# Tuning a helical minibinder against an SMP-30/gluconolactonase/LRE family protein

The target is a protein of the SMP-30/gluconolactonase/LRE family from Piscirickettsiaceae, and the sequence used may cover just one domain.

Target sequence: MKRLWLGLLCGCFSLTANADMTVENVGFATPESVEYSVKTDRYYVANINGSPFGKDNNGFISLLNPQGEVEQLKWVEGGKHGVVLNAPKGMVAIGNRLYVADIDRVRIFSLPEGKPLLEIPVPDASFLNGVTPASQGGVWVTDSGVKEGFKPNGKDAIYHISPQGELTTLVKDMDLGRPNGILEKNDELLMVTIGSGEVHHFDLKGKLLRSEKMPFNRLDGLIEDVTGKVIFSSWTAKAVLQWQDGEAPKALFENMQSPADLGLDSQRNRVLIPSFMENKVWIRDLQD

The starting binder was a 64-residue, three-helix miniprotein: MDFKKIFENFDEDELYDILIYVYFELQELRKKAEKKGDKDEKKILKELEELFEEFLMEVEKLLK

The predicted pose of the binder on its target:
């Protein structure tokens, strides 16, 4: 009885760990990114809560468990407990820190507590977007080069922020095509674009090595799964796609409205997909 | 203002961006109407949000 029950429980746990989930009607408000923390074994959802340009201190970050249950809708909330958070976009969890792109600065909150630790202004930025770990420490952050109304402002860029909060500009070029998701892989930075629908490859010193045009635009999230596959989202394709250099992208999940900045649950090999316009999160198993 | 002529001068990507922007501005106005308890303004703004969402879906079919 007890050994059979433990065997059945392990089997049931394995099956539930592979189940696709959709988290909807829970109070998400313009979810732009979903991130996983290995340290906390939790998902974090950045909620813009309205305009992606609004500096109205109403943004919030939701906390979910790996079963897709909302533990706290407003785990971090702009205007509460000393928090300032306007329109949170890309995020990345590194150790006990959650880095959050918020229009013109990167905010850092503690994990697991969600307390504000540090705020790094990016004076020239107007729409900080994708955030990813840097192998040299800290994060890479993109600016999409748009101002209110999504009007081009010529400030498309990639920045580095060190663990000590030191800002440097890696690339600034008005012709980048509206930077979005960013990923460091194999000593290169890969960056997808909203406007031009490209994957740019840079070396870690900011030299453009090559660019590949996708058959669609409005690329958003950009991640690498546990097997090294590159995965990105496109609003135009209404899909999450896998891709490799020199090949056409292949859809993994289709019929997705406004799939935005992606996260990876590296413990379960899952992609975490926010629907910007539909206020929901898809959690999808990646097949080996 | 002639909206047909205005929209004839935008490509599909610019039009989509403008529609997203206006959709969220309408949503902000509706939330303010809700806070004030203005049920008539809330209803009108919700109808406009839904209309702009429909425009977004139609323009989306034209995007590359």
């Amino acid at each position: 009885m007890k050994r059979l029950w433990l065997g059945l429980l392990c089997g049931c746990f394995s099956l539930t760990a592979n189940a696709d989930m959709t988290v909807e009607n829970v109070g998400f408000a313009t979810p732009e990114s979903v991130e996983y923390s290995v340290k906390t074994d939790r998902y974090y959802v950045a909620n813009i809560n309205g305009s992606p340009f609004g500096k109205d201190n109403n943004g919030f970050i939701s906390l979910l468990n790996p079963q897709g249950e909302v533990e706290q809708l407003k785990w971090v909330e702009g205007g509460k407990h000393g928090v300032v958070l306007n329109a949170p976009k890309g995020m990345v969890a590194i150790g006990n820190r959650l880095y959050v792109a918020d229009i013109d600065r990167v905010r850092i909150f503690s994990l697991p507590e969600g307390k504000p630790l540090l705020e790094i202004p990016v004076p020239d930025a107007s729409f900080l977007n994708g955030v990813t770990p840097a192998s040299q420490g800290g994060v890479w952050v993109t600016d999409s080069g748009v101002k209110e109304g999504f009007k081009p402002n010529g400030k498309d860029a990639i920045y580095h922020i060190s663990p000590q909060g030191e800002l440097t500009t890696l690339v600034k070029d008005m012709d980048l095509g509206r930077p979005n998701g960013i990923l460091e892989k194999n000593d290169e930075l890969l960056m997808v674009t909203i406007g031009s629908g490209e994957v740019h490859h840079f070396d870690l010193k900011g030299k453009l090595l090559r660019s590949e045009k996708m058959p669609f635009n409005r690329l958003d999230g950009l991640i690498e799964d546990v097997t090294g596959k590159v995965i990105f989202s496109s609003w135009t394709a209404k899909a999450v796609l896998q891709w490799q250099d020199g090949e056409a992208p292949k859809a993994l999940f289709e019929n997705m409205q406004s799939p935005a900045d992606l996260g990876l649950d590296s413990q379960r090999n899952r992609v975490l997909i926010p629907s910007f316009m539909e206020n929901k999160v898809w959690i999808r198993d990646l097949q080996d | 203002m002639d909206f047909k002529k205005i929209f004839e001068n935008f490509d599909e990507d610019e039009l989509y961006d403008i529609l997203i922007y206006v959709y969220f501005e309408l949503q902000e106005l509706r939330k303010k109407a809700e806070k004030k308890g203005d049920k008539d303004e809330k209803k009108i703004l919700k109808e406009l949000e839904e209309l702009f969402e429909e425009f977004l879906m139609e323009v989306e079919k034209l995007l590359k």

The site consisted mostly of target loops. It offered hydrophobic side chains (F150, W235, F276, M277), positive charges (R178, R218, K238), negative charges (D56, E148, E278) and a stretch running from N49 to P52. The binder met it with its second and third helices and its C-terminus.

All structures and changes in binding described here came from computation, not experiment. Each variant was built on the working design, the best one up to that point, and compared with it. Swaps always refer to binder residues.

## The second helix and the target's loops

Predicted binding to the target under E28L and L63T was severely impaired. Binder E28 had sat near the like-charged target D56, and leucine removed that pairing without finding a partner. Near the binder's end, T63 grazed target T236, as leucine had, but no longer reached R218. Hydrogen bonds from binder Y21 to target E148 and from binder K64 to target T236 also disappeared. Relieving an apparent repulsion was not enough, and the starting design stayed.

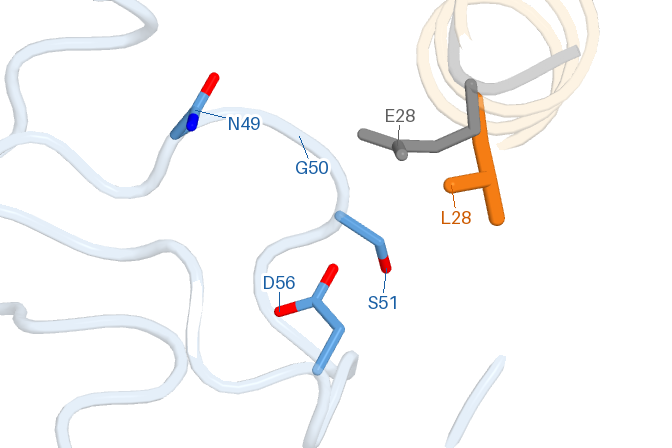
E28L near target N49, G50, S51 and D56, with the old side chain in gray, the new one in orange and target residues in blue. Only one of the repeated predictions is pictured each time, with dashes for its possible hydrogen bonds; only those that persist from model to model count as bonds in the text.

Introduced together, Y16W, K31V and L62H gave a predicted affinity that was badly compromised. Binder Y16 had rested against target R218, K31 had hydrogen-bonded to target N49, and L62 had no lasting partner. Valine cannot make that side-chain bond, but the variant could not be placed reliably on the target, so the cause remained uncertain.

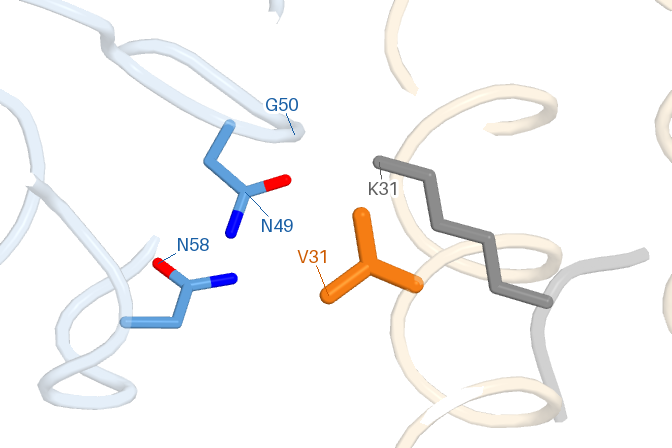
K31V with target N49, G50 and N58.

Next came Y16M with D17I. The pair was predicted to hurt binding greatly. Binder D17 had lain against target F150 while forming salt bridges with R178 and R218. No trustworthy complex emerged, though a greasy isoleucine would plausibly be a poor neighbor for those arginines.

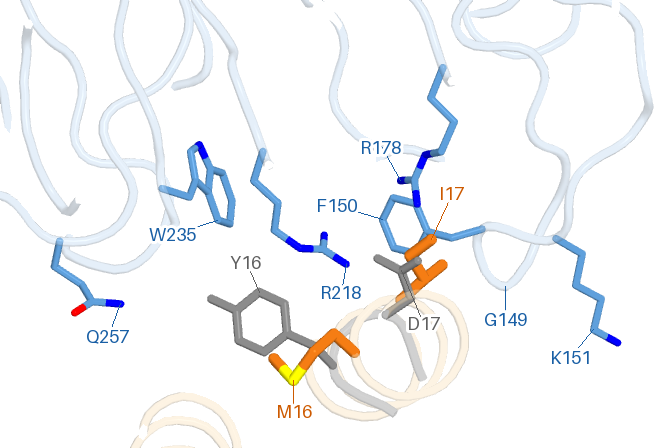
D17I and Y16M, laid onto the earlier design's pose, with target residues including F150, R178 and R218.

Under Y21L and Y23A, modelled binding was greatly weakened. Binder Y21 had covered target F53, E148, G149 and F150 and hydrogen-bonded to E148, while Y23 had leaned on target M277. Removing both rings may have cost too much contact surface, but the model settled on no dependable arrangement. The starting design remained the working design.

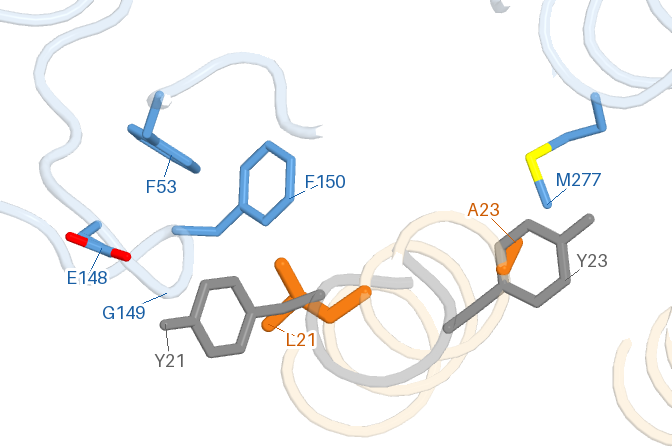
Y21L and Y23A with target F53, E148, G149, F150 and M277.

## Around target M277 and E278

With K4T, I20L and E53K, the binder's computed affinity was improved. Position 4 stayed clear of the target. L20 kept isoleucine's contact with target F150 and also reached M277. Position 53, in the third helix, went from having no steady partner to forming a salt bridge with target E278, lying along M277 and hydrogen-bonding to its backbone.

Lysine suits such a spot because its chain can cover a hydrophobic neighbor while its tip meets an acid. That was a plausible source of the gain, although no swap was tested alone. All three entered the working design.

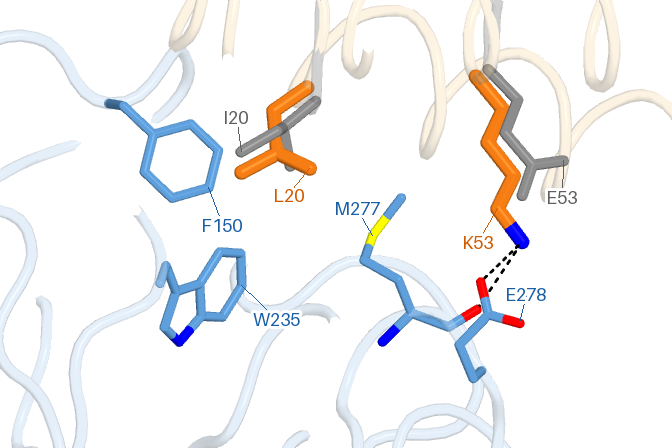
I20L and E53K with target F150, W235, M277 and E278.

## The flanks of the site and the arginine pair

Y16F, E28F and K31H came next, and they left predicted binding about the same. F16 kept the contact with target R218 and added W235, suggesting that tyrosine's hydroxyl was dispensable. F28 lost the hydrogen bond that glutamate now made to the backbone of target S51, along with the like-charge pairing with D56. H31 rested against target N49 instead of hydrogen-bonding to it. Gains and losses may have cancelled, and the variant was not kept.

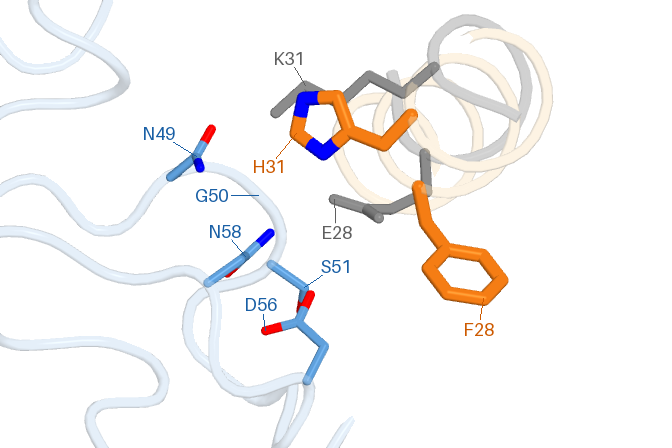
K31H and E28F with target N49, G50, S51, D56 and N58.

Predicted binding under Y16L, E25V and E60D was roughly preserved. L16 still met target R218, and V25 removed a negative charge near target E148 without adding a contact. D60 retained glutamate's salt bridge to target K238 and hydrogen bond to Q257, and also touched M277. The binder shifted on the target, trading some contacts for others, and the working design was unchanged.

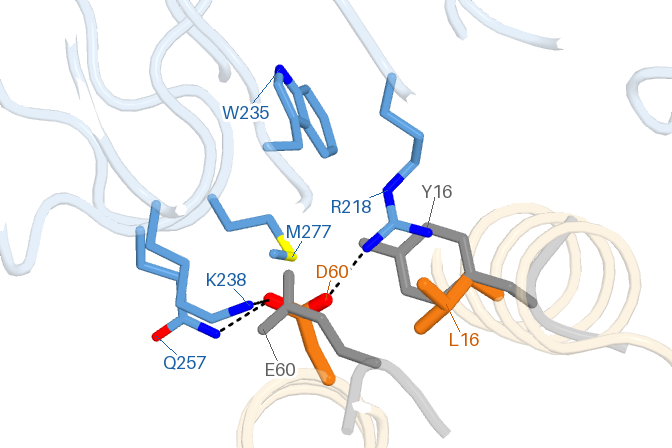
E60D and Y16L with target R218, W235, K238, Q257 and M277.

Introducing D17Y and K64Q gave a modelled affinity that was severely compromised. Y17 still lay against target F150, but the salt bridges to R178 and R218 were gone. Q64 only brushed the target, where K64 had made backbone hydrogen bonds with N217 and T236. Both variants that removed the aspartate fared very poorly, which suggested that the arginines need an acid, though each carried another swap. This variant was discarded.

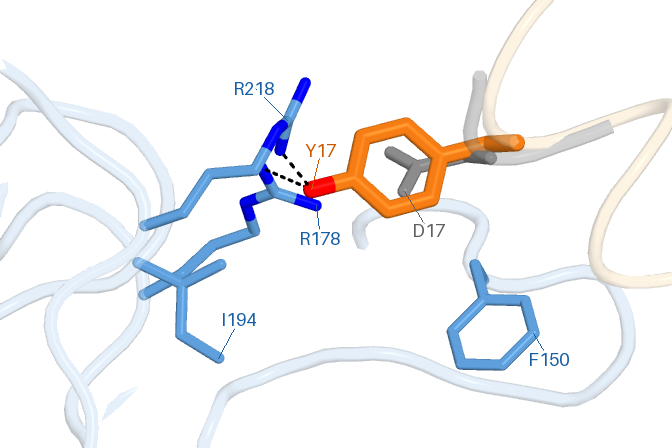
D17Y with target F150, R178, I194 and R218.

## The aromatic middle of the interface

Consider Y21T with Y23W. This pair was predicted to help binding. T21 gave up the hydrogen bond to target E148 and only skimmed G149 and F150. W23, however, spread across target T30, F276 and M277, where tyrosine had reached only M277. Binder F24 also picked up target F150, and binder Y16 reached W235.

The broad indole ring probably filled this largely hydrophobic patch better. Since Y21 was expendable here, the earlier loss with Y21L and Y23A may have owed more to the alanine. Both new swaps joined the working design.

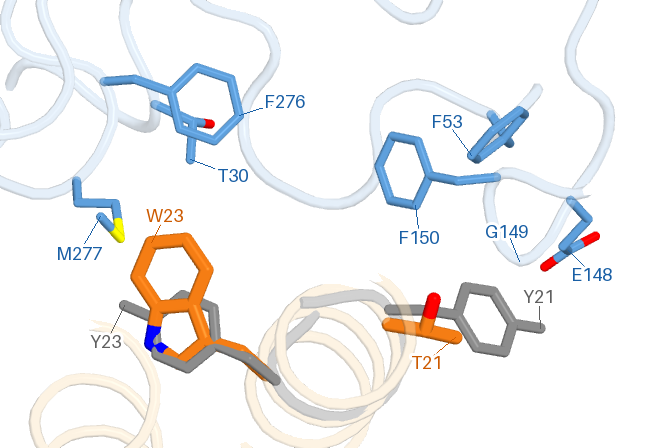
Y21T and Y23W with target residues including T30, F150, F276 and M277.

Under T21M, E60L and K64Y, computed binding was impaired. M21 regained contact with target F53, G149 and F150. L60 exchanged a hydrogen bond to target Q257 for contact with W235 and T236. Y64 lay against target N217 and T236 and hydrogen-bonded to N217, but lysine's backbone bonds were lost. Extra hydrophobic contact apparently did not repay the lost polar pairings, and the swaps were dropped.

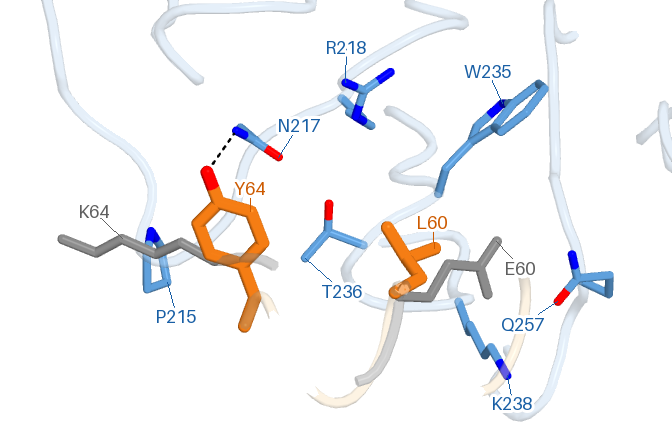
K64Y and E60L with target residues including N217, W235, T236 and Q257.

## Beside target R218, W235 and N49

With Y16W, K31V and K42I, the expected affinity was reduced. W16 met the same target residues as tyrosine, R218 and W235, while binder D13 lost its backbone hydrogen bond to R218. K31 had hydrogen-bonded to both the side chain and backbone of target N49, which valine barely reached. Position 42 stayed outside the interface. Either polar loss could have mattered, and the working design stood.

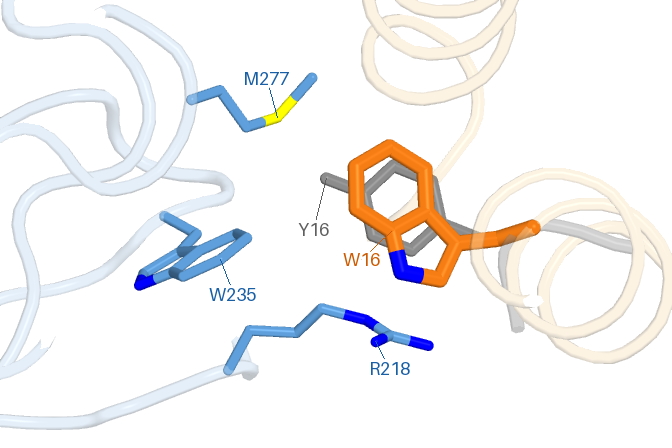
Y16W with target R218, W235 and M277.

Then came Y16Q, W23L and L56M, which hurt predicted binding. Q16 hydrogen-bonded to target R218 but no longer covered W235. L23 lost tryptophan's hold on target T30, F276 and M277, while M56 touched M277 just as leucine had. Binder K53 also lost its salt bridge to target E278. The result fitted a need for a large ring at position 23, without isolating it, and nothing was carried forward.

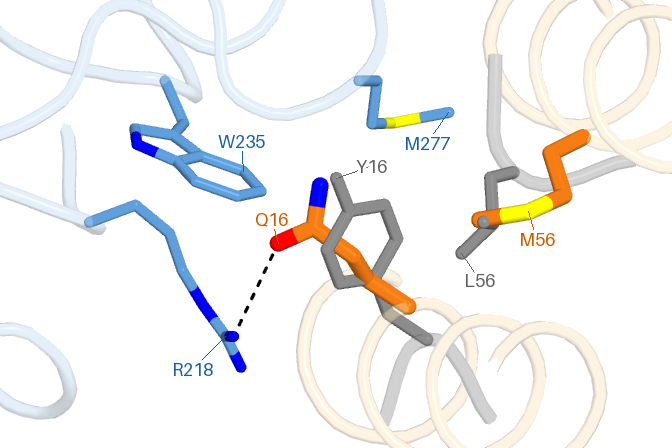
Y16Q and L56M with target R218, W235 and M277.

## The third helix against target M277

Modelled binding under F7L and L56K was greatly impaired. Position 7 made no lasting target contact, though a smaller side chain could have altered the binder's own packing. K56 met target Q257 instead of M277, and binder D17 lost its salt bridge to target R218. A charge in place of a hydrophobic contact may have unsettled the wider interface. The variant was set aside.

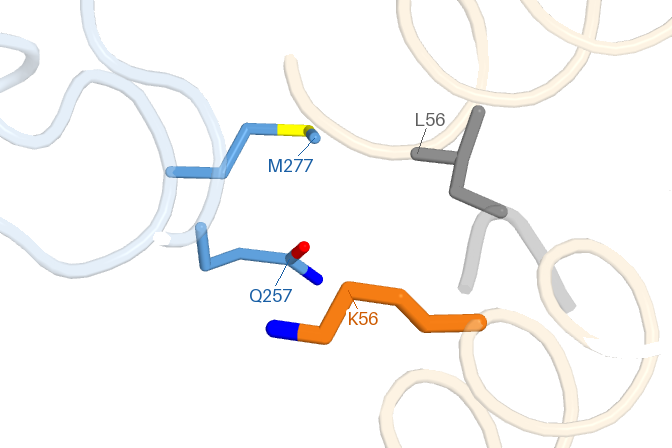
L56K with target Q257 and M277.

Introduced into the binder, K31A, K53Q and L56M gave a lower predicted affinity. A31 lost all contact with target N49. Q53 still lay along target M277 but, being neutral, could not form the salt bridge to E278. M56 again kept its M277 contact, so the missing lysines were the likelier cause. The working design retained both.

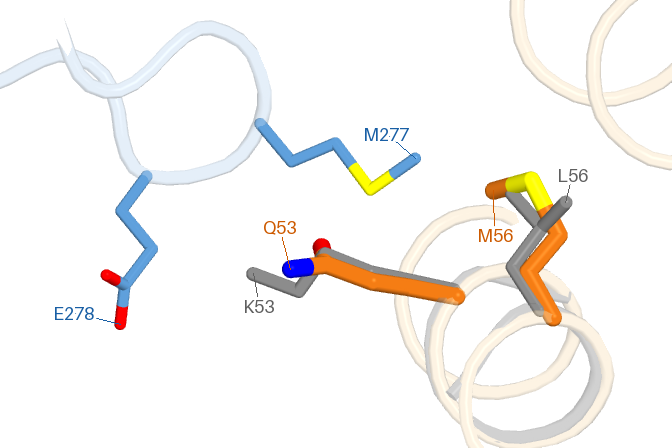
K53Q and L56M with target M277 and E278.

## The binder's N-terminal end and second helix

Take K5N with L26V. These swaps made no real difference to predicted binding. Neither position held a steady contact with the target before or after, which fitted the neutral result, and they were not adopted.

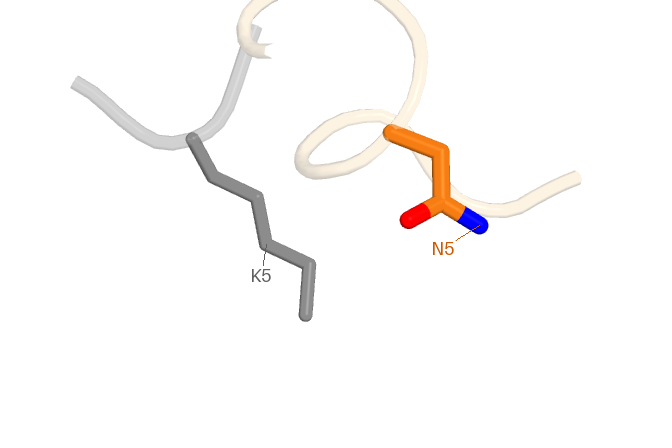
K5N, with the old binder laid onto the new pose and no target residue close enough to draw.

Under M1G and Y16W, predicted binding was impaired. Position 1 was out of contact, and W16 again reached no target residue beyond R218 and W235. Binder D13 once more lost its backbone bond to target R218, and binder K53 lost its bridge to target E278. Every variant containing W16 had fallen behind, suggesting that its bulk disturbed the fit.

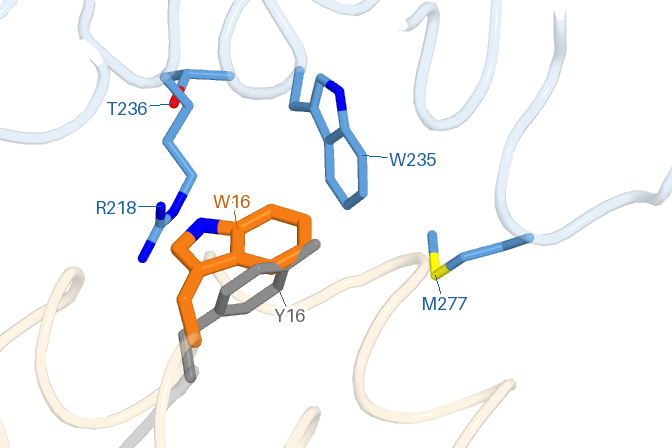
Y16W with target R218, W235, T236 and M277.

## What this target wants

The best design overall carried K4T, I20L, Y21T, Y23W and E53K. It was predicted to bind better than the start, with a confidently modelled interface.

Final sequence: MDFTKIFENFDEDELYDILLTVWFELQELRKKAEKKGDKDEKKILKELEELFKEFLMEVEKLLK

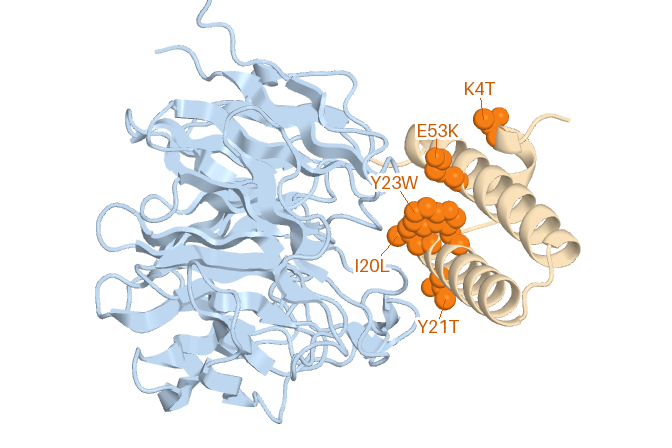
The final complex, with the target in pale blue, the binder in pale orange and side chains that differ from the start as orange spheres.

The predictions favored a hydrophobic center: binder W23 over target T30, F276 and M277, binder L20 and F24 against target F150, and binder L56 on target M277. Position 21 could be small alongside W23. Position 16, beside target R218, suited tyrosine and tolerated phenylalanine or leucine in the combinations tried.

Around that center they favored matched polar partners: binder D13 and D17 facing the target's arginines, K53 facing target E278, K31 bonding to target N49, and an acid at 60 near target Q257. The terminal K64 added backbone bonds to target N217 and T236.

They argued against removing the acid at 17, shrinking the ring at 23, putting tryptophan at 16 or placing a charge at 56. Variants that replaced binder E25 or E28 to relieve like-charge pairings brought no predicted gain. Because swaps always came in groups, each of these preferences remains an inference.